Editing a minibinder against a Lactuca virosa protein

The target is a Myb/SANT-like domain-containing protein from Lactuca virosa.

Target sequence: MDSNTERRLPLWDTPTHMVFVELCLNEARLGNKPGSHFNKAGYDNLINNMKEQTGKTLNHKQIKIDWESMKRDWRLFDRLMRLESGIGWDPVNKSIVASSEWWDEKIKVDKDYDKFRGKNLEMYQTHYVALFRDYVTVGDIS

Starting binder: MSFEEAYREFQKSLEALDDEEIEAFMRAEDEFKASLSPDLSEEEQEELLFDFQLDFLRRLDAARRAQ

Folding the sequences together gives this model.
């Protein structure tokens, strides 16, 4: 639960974040994301549906902050998966297989790479791909 | 400055915007993105967009402090 400390990073608990990601996809399907940003209608719908489905009261700025956080996470994930060697993929757990040394080197470059370590990454391969590219990822993963 | 540090500055600056400023920022982003060459990769476009975003927010902050 949030403390009385100002929220500077747009972090939500996992269930709330999943709702937000699904709502973002719905807005994209409705045509409310022309390009890389939601239009006004998209932001309004995200605010209303987040309130309805999670009880959270948000404004355009908070939605923008959360969206930009997702874009950063996508950028880091995409770089990790497209540009790196020496890693494997666990298709059951949907996770990166790499040595502790490999992770330590990546985390020295950017501490936020640590968020991918030991985690199910399916959402990045599915929802984020659909949200942050001009087209669905080409290849066998779809 | 590292990208991690730049991103933290970006977040902090974004949180400081009022309603008029967030709307102006979003319009400027849309115009900037529309001006980018379609020949750029998605990564290159996002890097340029981030540079634009940070510069825009720094200019707003400087203008606010000059009041």
């Amino acid at each position: 639960m949030d403390s009385n400390t100002e929220r500077r990073l747009p972090l939500w608990d996992t269930p709330t974040h999943m709702v937000f990601v699904e709502l973002c996809l719905n807005e994209a399907r409705l045509g409310n994301k022309p390009g890389s940003h939601f239009n006004k209608a998209g932001y309004d719908n995200l605010i209303n549906n987040m309130k309805e489905q999670t009880g959270k009261t948000l404004n355009h700025k908070q939605i923008k902050i959360d969206w930009e956080s997702m874009k950063r996470d996508w950028r880091l994930f995409d770089r990790l998966m497209r540009l790196e060697s020496g890693i494997g993929w666990d298709p059951v757990n949907k996770s990166i297989v790499a040595s502790s040394e490999w992770w330590d080197e990546k985390i020295k470059v950017d501490k936020d790479y640590d968020k991918f370590r030991g985690k199910n990454l399916e959402m990045y391969q599915t929802h984020y791909v659909a949200l942050f590219r001009d087209y669905v990822t080409v290849g066998d993963i779809s | 400055m590292s990208f991690e540090e730049a991103y933290r500055e970006f977040q902090k600056s974004l949180e400081a915007l009022d309603d008029e400023e967030i709307e102006a920022f979003m319009r400027a982003e849309d115009e900037f993105k529309a001006s980018l060459s379609p020949d750029l990769s998605e990564e290159e476009q996002e890097e340029l967009l981030f540079d634009f975003q940070l510069d825009f927010l720094r200019r707003l902050d400087a203008a606010r402090r000059a009041q």

All structures and binding outcomes here come from computation, and none has been measured in an experiment.

1. Q: What happens when the binder's arginine 8, in helix 1, changes to glycine? A: The design is predicted to bind worse than the start. Arg8 forms a salt bridge with the target's Asp112, though it also lies near the target's similarly charged Arg72. Glycine keeps no steady contact, and the binder's Leu14 loses touch with the target's Lys64. The missing bridge and glycine's tendency to loosen helices may both contribute.

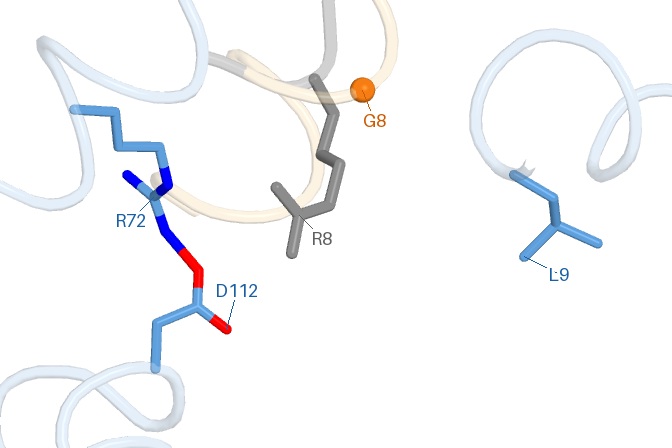
Arginine 8 to glycine near the target's Arg72 and Asp112, with the old side chain in gray, the new one in orange and target residues in blue. Throughout, dashed lines are the polar contacts of just the one model drawn; the description keeps to bonds found in a majority of the models.

2. Q: How does leucine 14 to aspartate, also in helix 1, fare? A: It is predicted to be very damaging. Leu14 nestles against the target's Lys64, Ile65 and Glu68, whereas the aspartate design cannot be placed reliably on the target. The edit probably replaces useful hydrophobic contact with a charge that Glu68 repels.

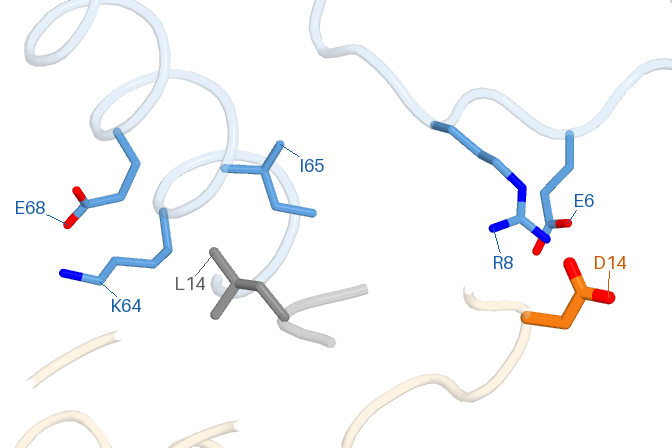
Leucine 14 to aspartate, laid onto the earlier pose, with the target's Lys64, Ile65 and Glu68.

3. Q: What about pairing glutamine 11 to methionine with glutamate 15 to aspartate in helix 1? A: This is a far poorer predicted binder. Originally, Gln11 only grazes the target's Ile65, while Glu15 rests against it and makes a backbone hydrogen bond with the target's Lys61. The edited binder has no dependable modelled position. The shorter aspartate may cover Ile65 less well, but neither edit can be singled out.

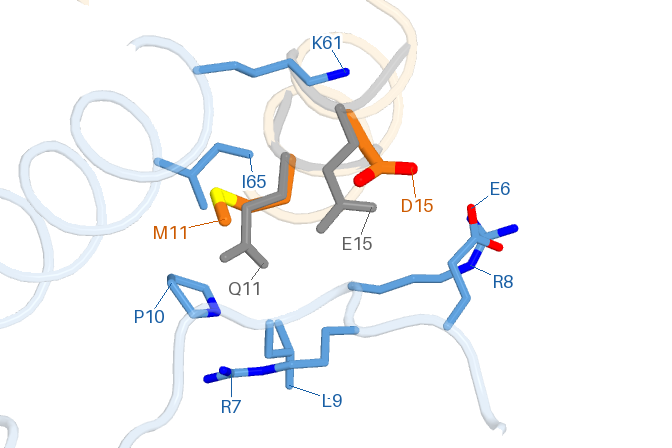
Glutamine 11 to methionine and glutamate 15 to aspartate, laid onto the earlier pose, with the target's Lys61 and Ile65.

4. Q: And tyrosine 7 to asparagine with glutamine 11 to tyrosine, in the same helix? A: The pair is expected to hurt a great deal. Tyr7 lies against the target's Arg72 and hydrogen-bonds to the backbone of its Ser69, and Asn7 keeps only the Arg72 contact. Tyr11 meets the target's Arg8 and Ser69, while the binder's Gln53 loses its hydrogen bond to the target's Glu68. The new ring apparently cannot replace the old one, or brings problems of its own.

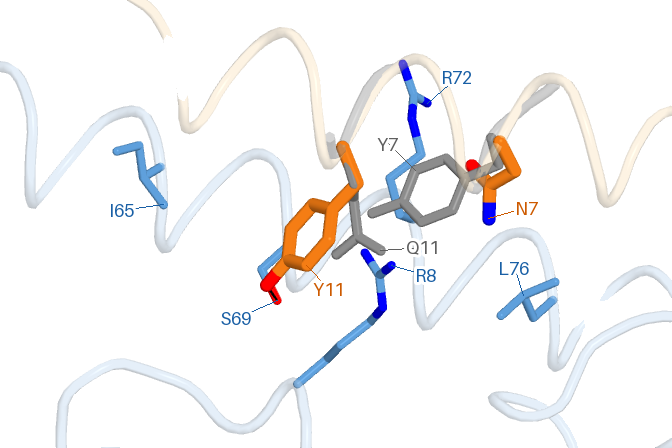
Tyrosine 7 to asparagine and glutamine 11 to tyrosine, with the old binder laid onto the new pose, near the target's Arg8, Ser69 and Arg72.

5. Q: What comes of leucine 17 to alanine, in the loop after helix 1, with glutamate 43 to aspartate in helix 3? A: The combination is predicted to be advantageous. Ala17 preserves the backbone hydrogen bond to the target's Lys61, which needs no particular side chain. Glu43 has no steady partner, but Asp43 forms a salt bridge with the target's Arg82, despite the like charge of nearby Asp78. The binder's Glu4 also gains a hydrogen bond to the backbone of the target's Lys111. These new contacts may explain the gain, though the edits cannot be separated. Both carry forward in the best design so far.

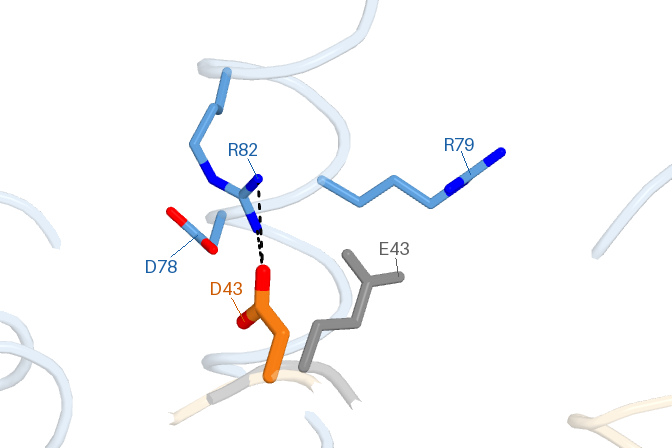
Glutamate 43 to aspartate with the target's Asp78, Arg79 and Arg82.

6. Q: What does glutamine 11 to leucine do in helix 1? A: The design is predicted to bind better. Gln11 has no steady contact at this stage, whereas Leu11 sits against the target's Glu68, plausibly extending the hydrophobic surface formed by the binder's Phe10 and Leu14. The binder also shifts. Its Glu4 leaves the target's Lys111 and acidic Asp110 to form salt bridges with Arg72, Arg75 and Arg79, a much more natural setting for a negative charge. Leu11 joins the two earlier edits in the best design so far.

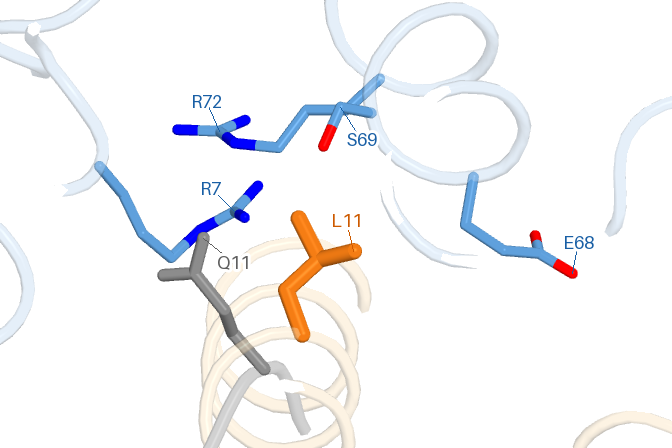
Glutamine 11 to leucine with the target's Glu68, Ser69 and Arg72.

7. Q: How does helix 1 respond to tyrosine 7 to histidine? A: A far poorer predicted binder results. In the best design so far, Tyr7 hydrogen-bonds to both the side chain and backbone of the target's Glu68, and lies against Glu68, Arg72 and Arg75. Histidine retains only Arg72, probably because its smaller ring lacks the reach of tyrosine's hydroxyl. The binder's Glu4 and Arg8 lose their contacts with Arg72, and its Glu46 loses a hydrogen bond to the target's His37.

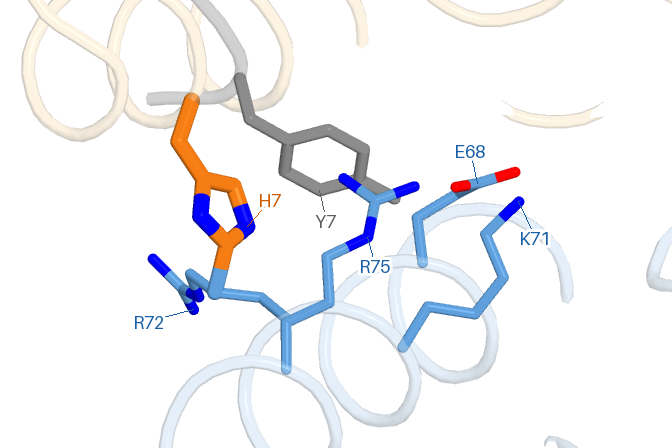
Tyrosine 7 to histidine with the target's Glu68, Arg72 and Arg75.

8. Q: What follows from isoleucine 22 to leucine plus methionine 26 to leucine, both in helix 2? A: Together they are predicted to be highly damaging. Leu22 touches the target's Lys61, as isoleucine does. Met26 spans the target's Tyr43 and His60, but the shorter, branched leucine reaches only His60. The binder shifts, and although its Glu46 gains a salt bridge with the target's Lys71, its Glu4 loses those with Arg72 and Arg75. Side-chain shape in helix 2 seems to influence how helix 1 sits.

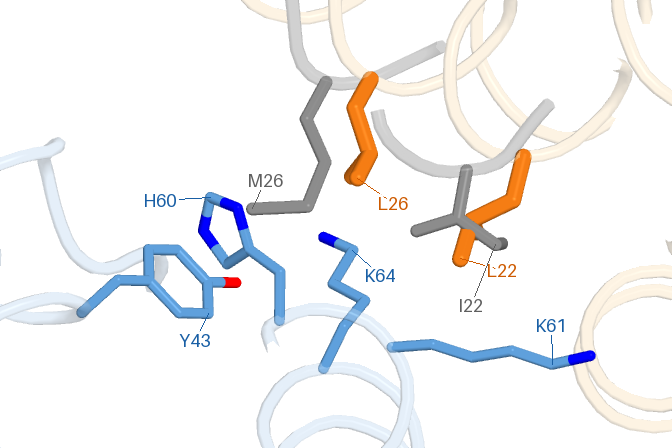
Isoleucine 22 to leucine and methionine 26 to leucine with the target's Tyr43, His60 and Lys61.

9. Q: What if tyrosine 7 to histidine comes with aspartate 30 to alanine in helix 2? A: This design is predicted to bind much worse. His7 again keeps only the contact with the target's Arg72, and position 30 has no steady partner before or after. The pose moves, costing the binder's Glu4 its bridges to Arg72 and Arg75. Since histidine alone causes a large predicted loss, it is the likely cause here too.

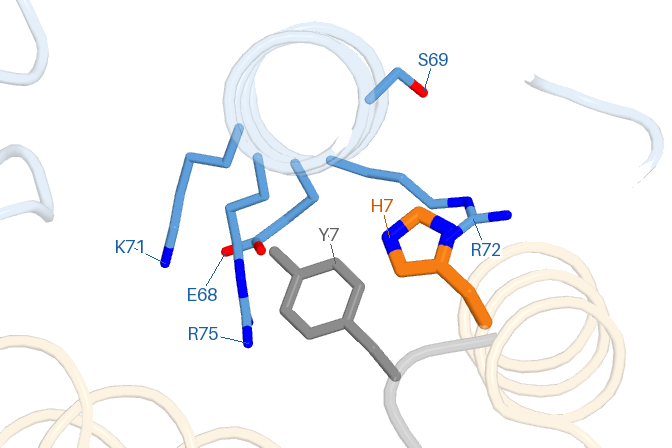
Tyrosine 7 to histidine, in the design that also carries Ala30, with the target's Glu68, Arg72 and Arg75.

10. Q: Where does alanine 6 to lysine in helix 1, with lysine 33 to aspartate in helix 2, lead? A: The pair is expected to hurt. Neither residue at position 6 engages the target steadily. Lys33 only brushes the target's His37, while Asp33 hydrogen-bonds to both Ser36 and His37 in that loop. However, the binder moves, and its Glu4 gives up all three arginine bridges and ends up near the target's Asp110. That cost seems to outweigh the new bonds.

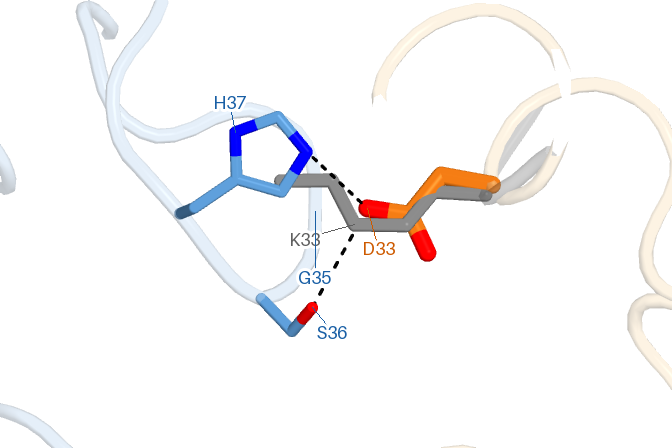
Lysine 33 to aspartate, with the old binder laid onto the new pose, beside the target's Ser36 and His37.

11. Q: How does lysine 33 to aspartate do by itself? A: It is predicted to be very damaging. Asp33 turns lysine's faint contact with the target's His37 into a hydrogen bond, but the binder shifts and its Glu4 again trades three salt bridges for a place near the target's Asp110. The milder result with Lys6 suggests that lysine offsets some of the harm, though no contact of its own explains how.

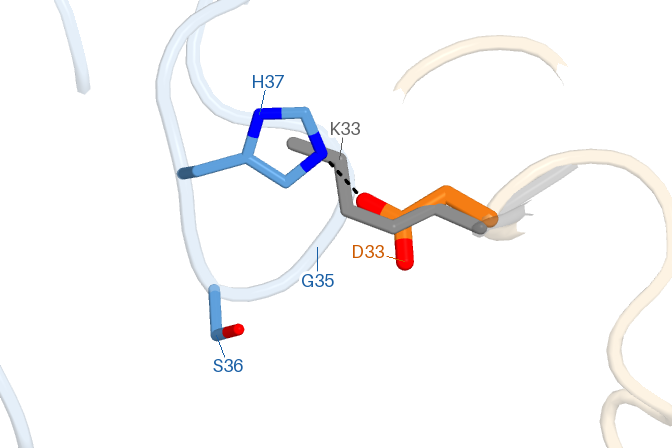
Lysine 33 to aspartate alone, with the old binder laid onto the new pose, near the target's Gly35, Ser36 and His37.

12. Q: What is the effect of phenylalanine 3 to glutamate, at the start of helix 1? A: The design is a poorer predicted binder. Phe3 lies against the target's Arg75, a pairing that suits a flat aromatic ring. Glu3 instead forms a salt bridge with the target's Arg79, while the binder shifts and its Glu4 loses all three arginine partners. An extra acid appears to displace the existing charge pairs rather than add to them.

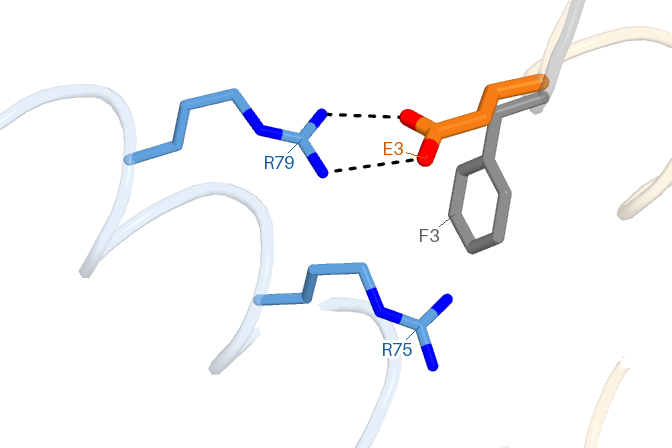
Phenylalanine 3 to glutamate, with the old binder laid onto the new pose, beside the target's Arg75 and Arg79.

13. Q: What does isoleucine 22 to leucine do alone? A: It is predicted to bind worse. Leu22 keeps isoleucine's contact with the target's Lys61 and adds His60, but the pose changes. The binder's Phe3 leaves the target's Arg75, and its Glu4 loses the bridges to Arg72 and Arg75. Moving the side chain's branch point may be enough to reseat the binder. The loss is smaller than in design 8, suggesting that replacing Met26 adds harm there.

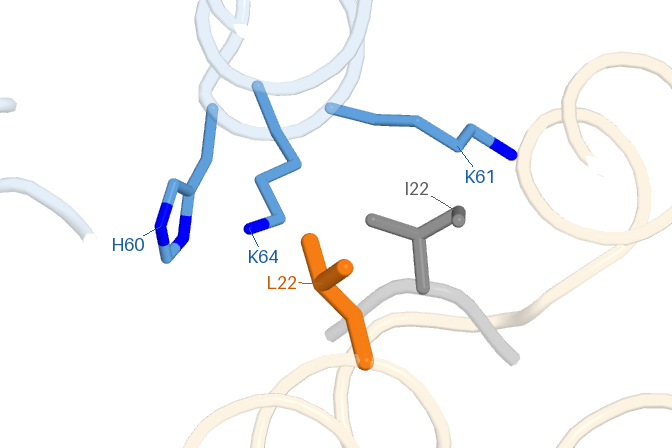
Isoleucine 22 to leucine with the target's His60, Lys61 and Lys64.

14. Q: How about glutamate 23 to phenylalanine, next door in helix 2? A: This edit is expected to hurt badly. Glu23 both touches and hydrogen-bonds to the target's His60. Phenylalanine keeps the touch but has no polar group for the bond. The binder shifts, again separating its Phe3 from the target's Arg75 and its Glu4 from Arg72 and Arg75. The hydrogen bond may help hold the whole binder in position.

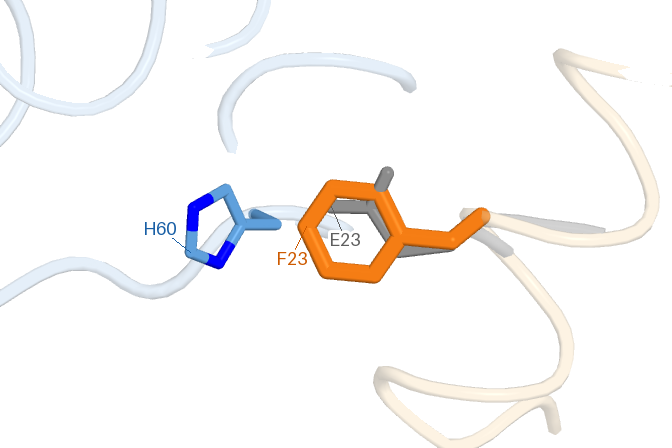
Glutamate 23 to phenylalanine, with the old binder laid onto the new pose, beside the target's His60.

15. Q: What happens with phenylalanine 50 to tyrosine in helix 3? A: The edit is predicted to be damaging. Phe50 has no steady target contact, whereas Tyr50 hydrogen-bonds to the target's Ser36 and rests against His37 and Lys71. The binder's Gln53 gains a hydrogen bond to the target's Glu68, while its Arg8 loses contact with the target's Arg72. With more gained than lost, the contacts do not readily explain this result.

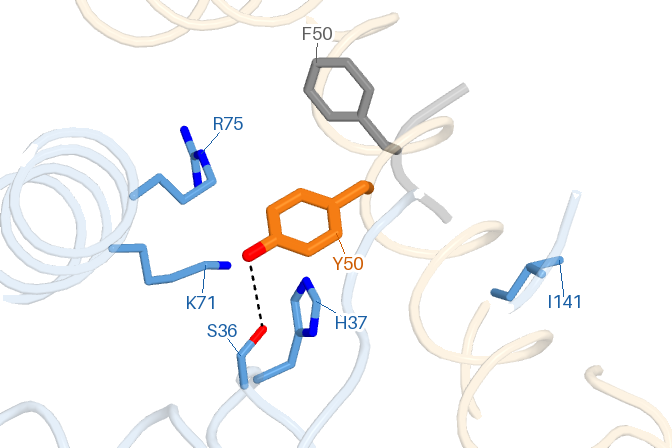
Phenylalanine 50 to tyrosine with the target's Ser36, His37 and Lys71.

16. Q: How do phenylalanine 3 to glutamate and lysine 33 to aspartate behave together? A: The design is predicted to bind worse. Glu3 replaces the ring's contact with the target's Arg75 with a bridge to Arg79, and sits near the target's acidic Asp110. Asp33 exchanges lysine's light touch on the target's His37 for a hydrogen bond to Ser36. The binder moves, and its Glu4 once more loses all three bridges. The drop is milder than with Asp33 alone, so the two effects do not simply add.

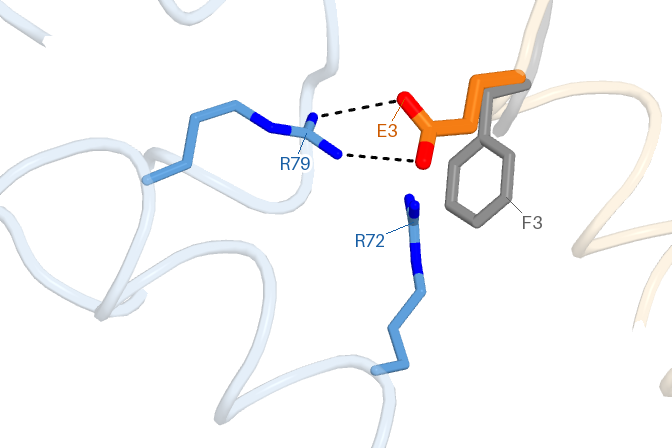
Phenylalanine 3 to glutamate in the design that also carries Asp33, with the old binder laid onto the new pose, near the target's Arg72 and Arg79.

17. Q: What does tyrosine 7 to alanine do in helix 1? A: It makes a much poorer predicted binder. Alanine still touches the target's Arg72 but loses tyrosine's hydrogen bonds to Glu68 and its contact with Arg75. The binder's Glu4 and Arg8 also let go of Arg72. Like asparagine and histidine, alanine seems too short to span this site.

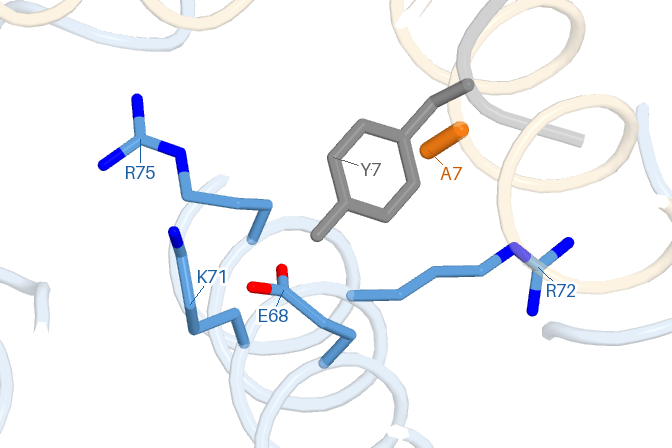
Tyrosine 7 to alanine with the target's Glu68, Arg72 and Arg75.

The best overall is design 6, which carries glutamine 11 to leucine, leucine 17 to alanine and glutamate 43 to aspartate. It is predicted to bind far better than the start, and its interface is modelled with confidence.

Final binder: MSFEEAYREFLKSLEAADDEEIEAFMRAEDEFKASLSPDLSEDEQEELLFDFQLDFLRRLDAARRAQ

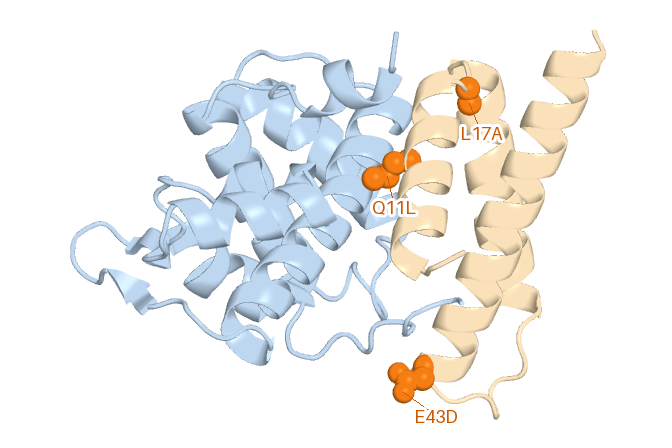
The final complex, with the target in pale blue, the binder in pale orange and the side chains that differ from the start as orange spheres.

So what does this target want? In helix 1, the predictions favor an aromatic Phe3 against the target's Arg75, an acidic Glu4 among Arg72, Arg75 and Arg79, and Tyr7 reaching across to Glu68. They also favor Arg8 over glycine, with the target's Asp110 as its final salt-bridge partner. Hydrophobic Leu11 and Leu14 cover the target's Glu68, with Leu14 extending to Lys64 and Ile65.

In helix 2, the predictions favor branched Ile22 against the target's Lys61, a hydrogen-bonding Glu23 at His60, and probably the long, flexible Met26 at Tyr43. The binder's Glu29 pairs with the target's Lys64, and its Glu46 in helix 3 hydrogen-bonds to Ser36, His37 and Tyr135, though neither is edited here. Ala17 and Asp43 are supported only as a pair, and Asp43's bridge is not among the final contacts.

The predictions argue against a smaller side chain at binder position 7, acids at 3, 14 or 33, leucine at 22, phenylalanine at 23 and tyrosine at 50. Above all, they favor keeping the binder seated so that Glu4 meets the target's arginines, since new local contacts repeatedly fail to make up for losing that arrangement.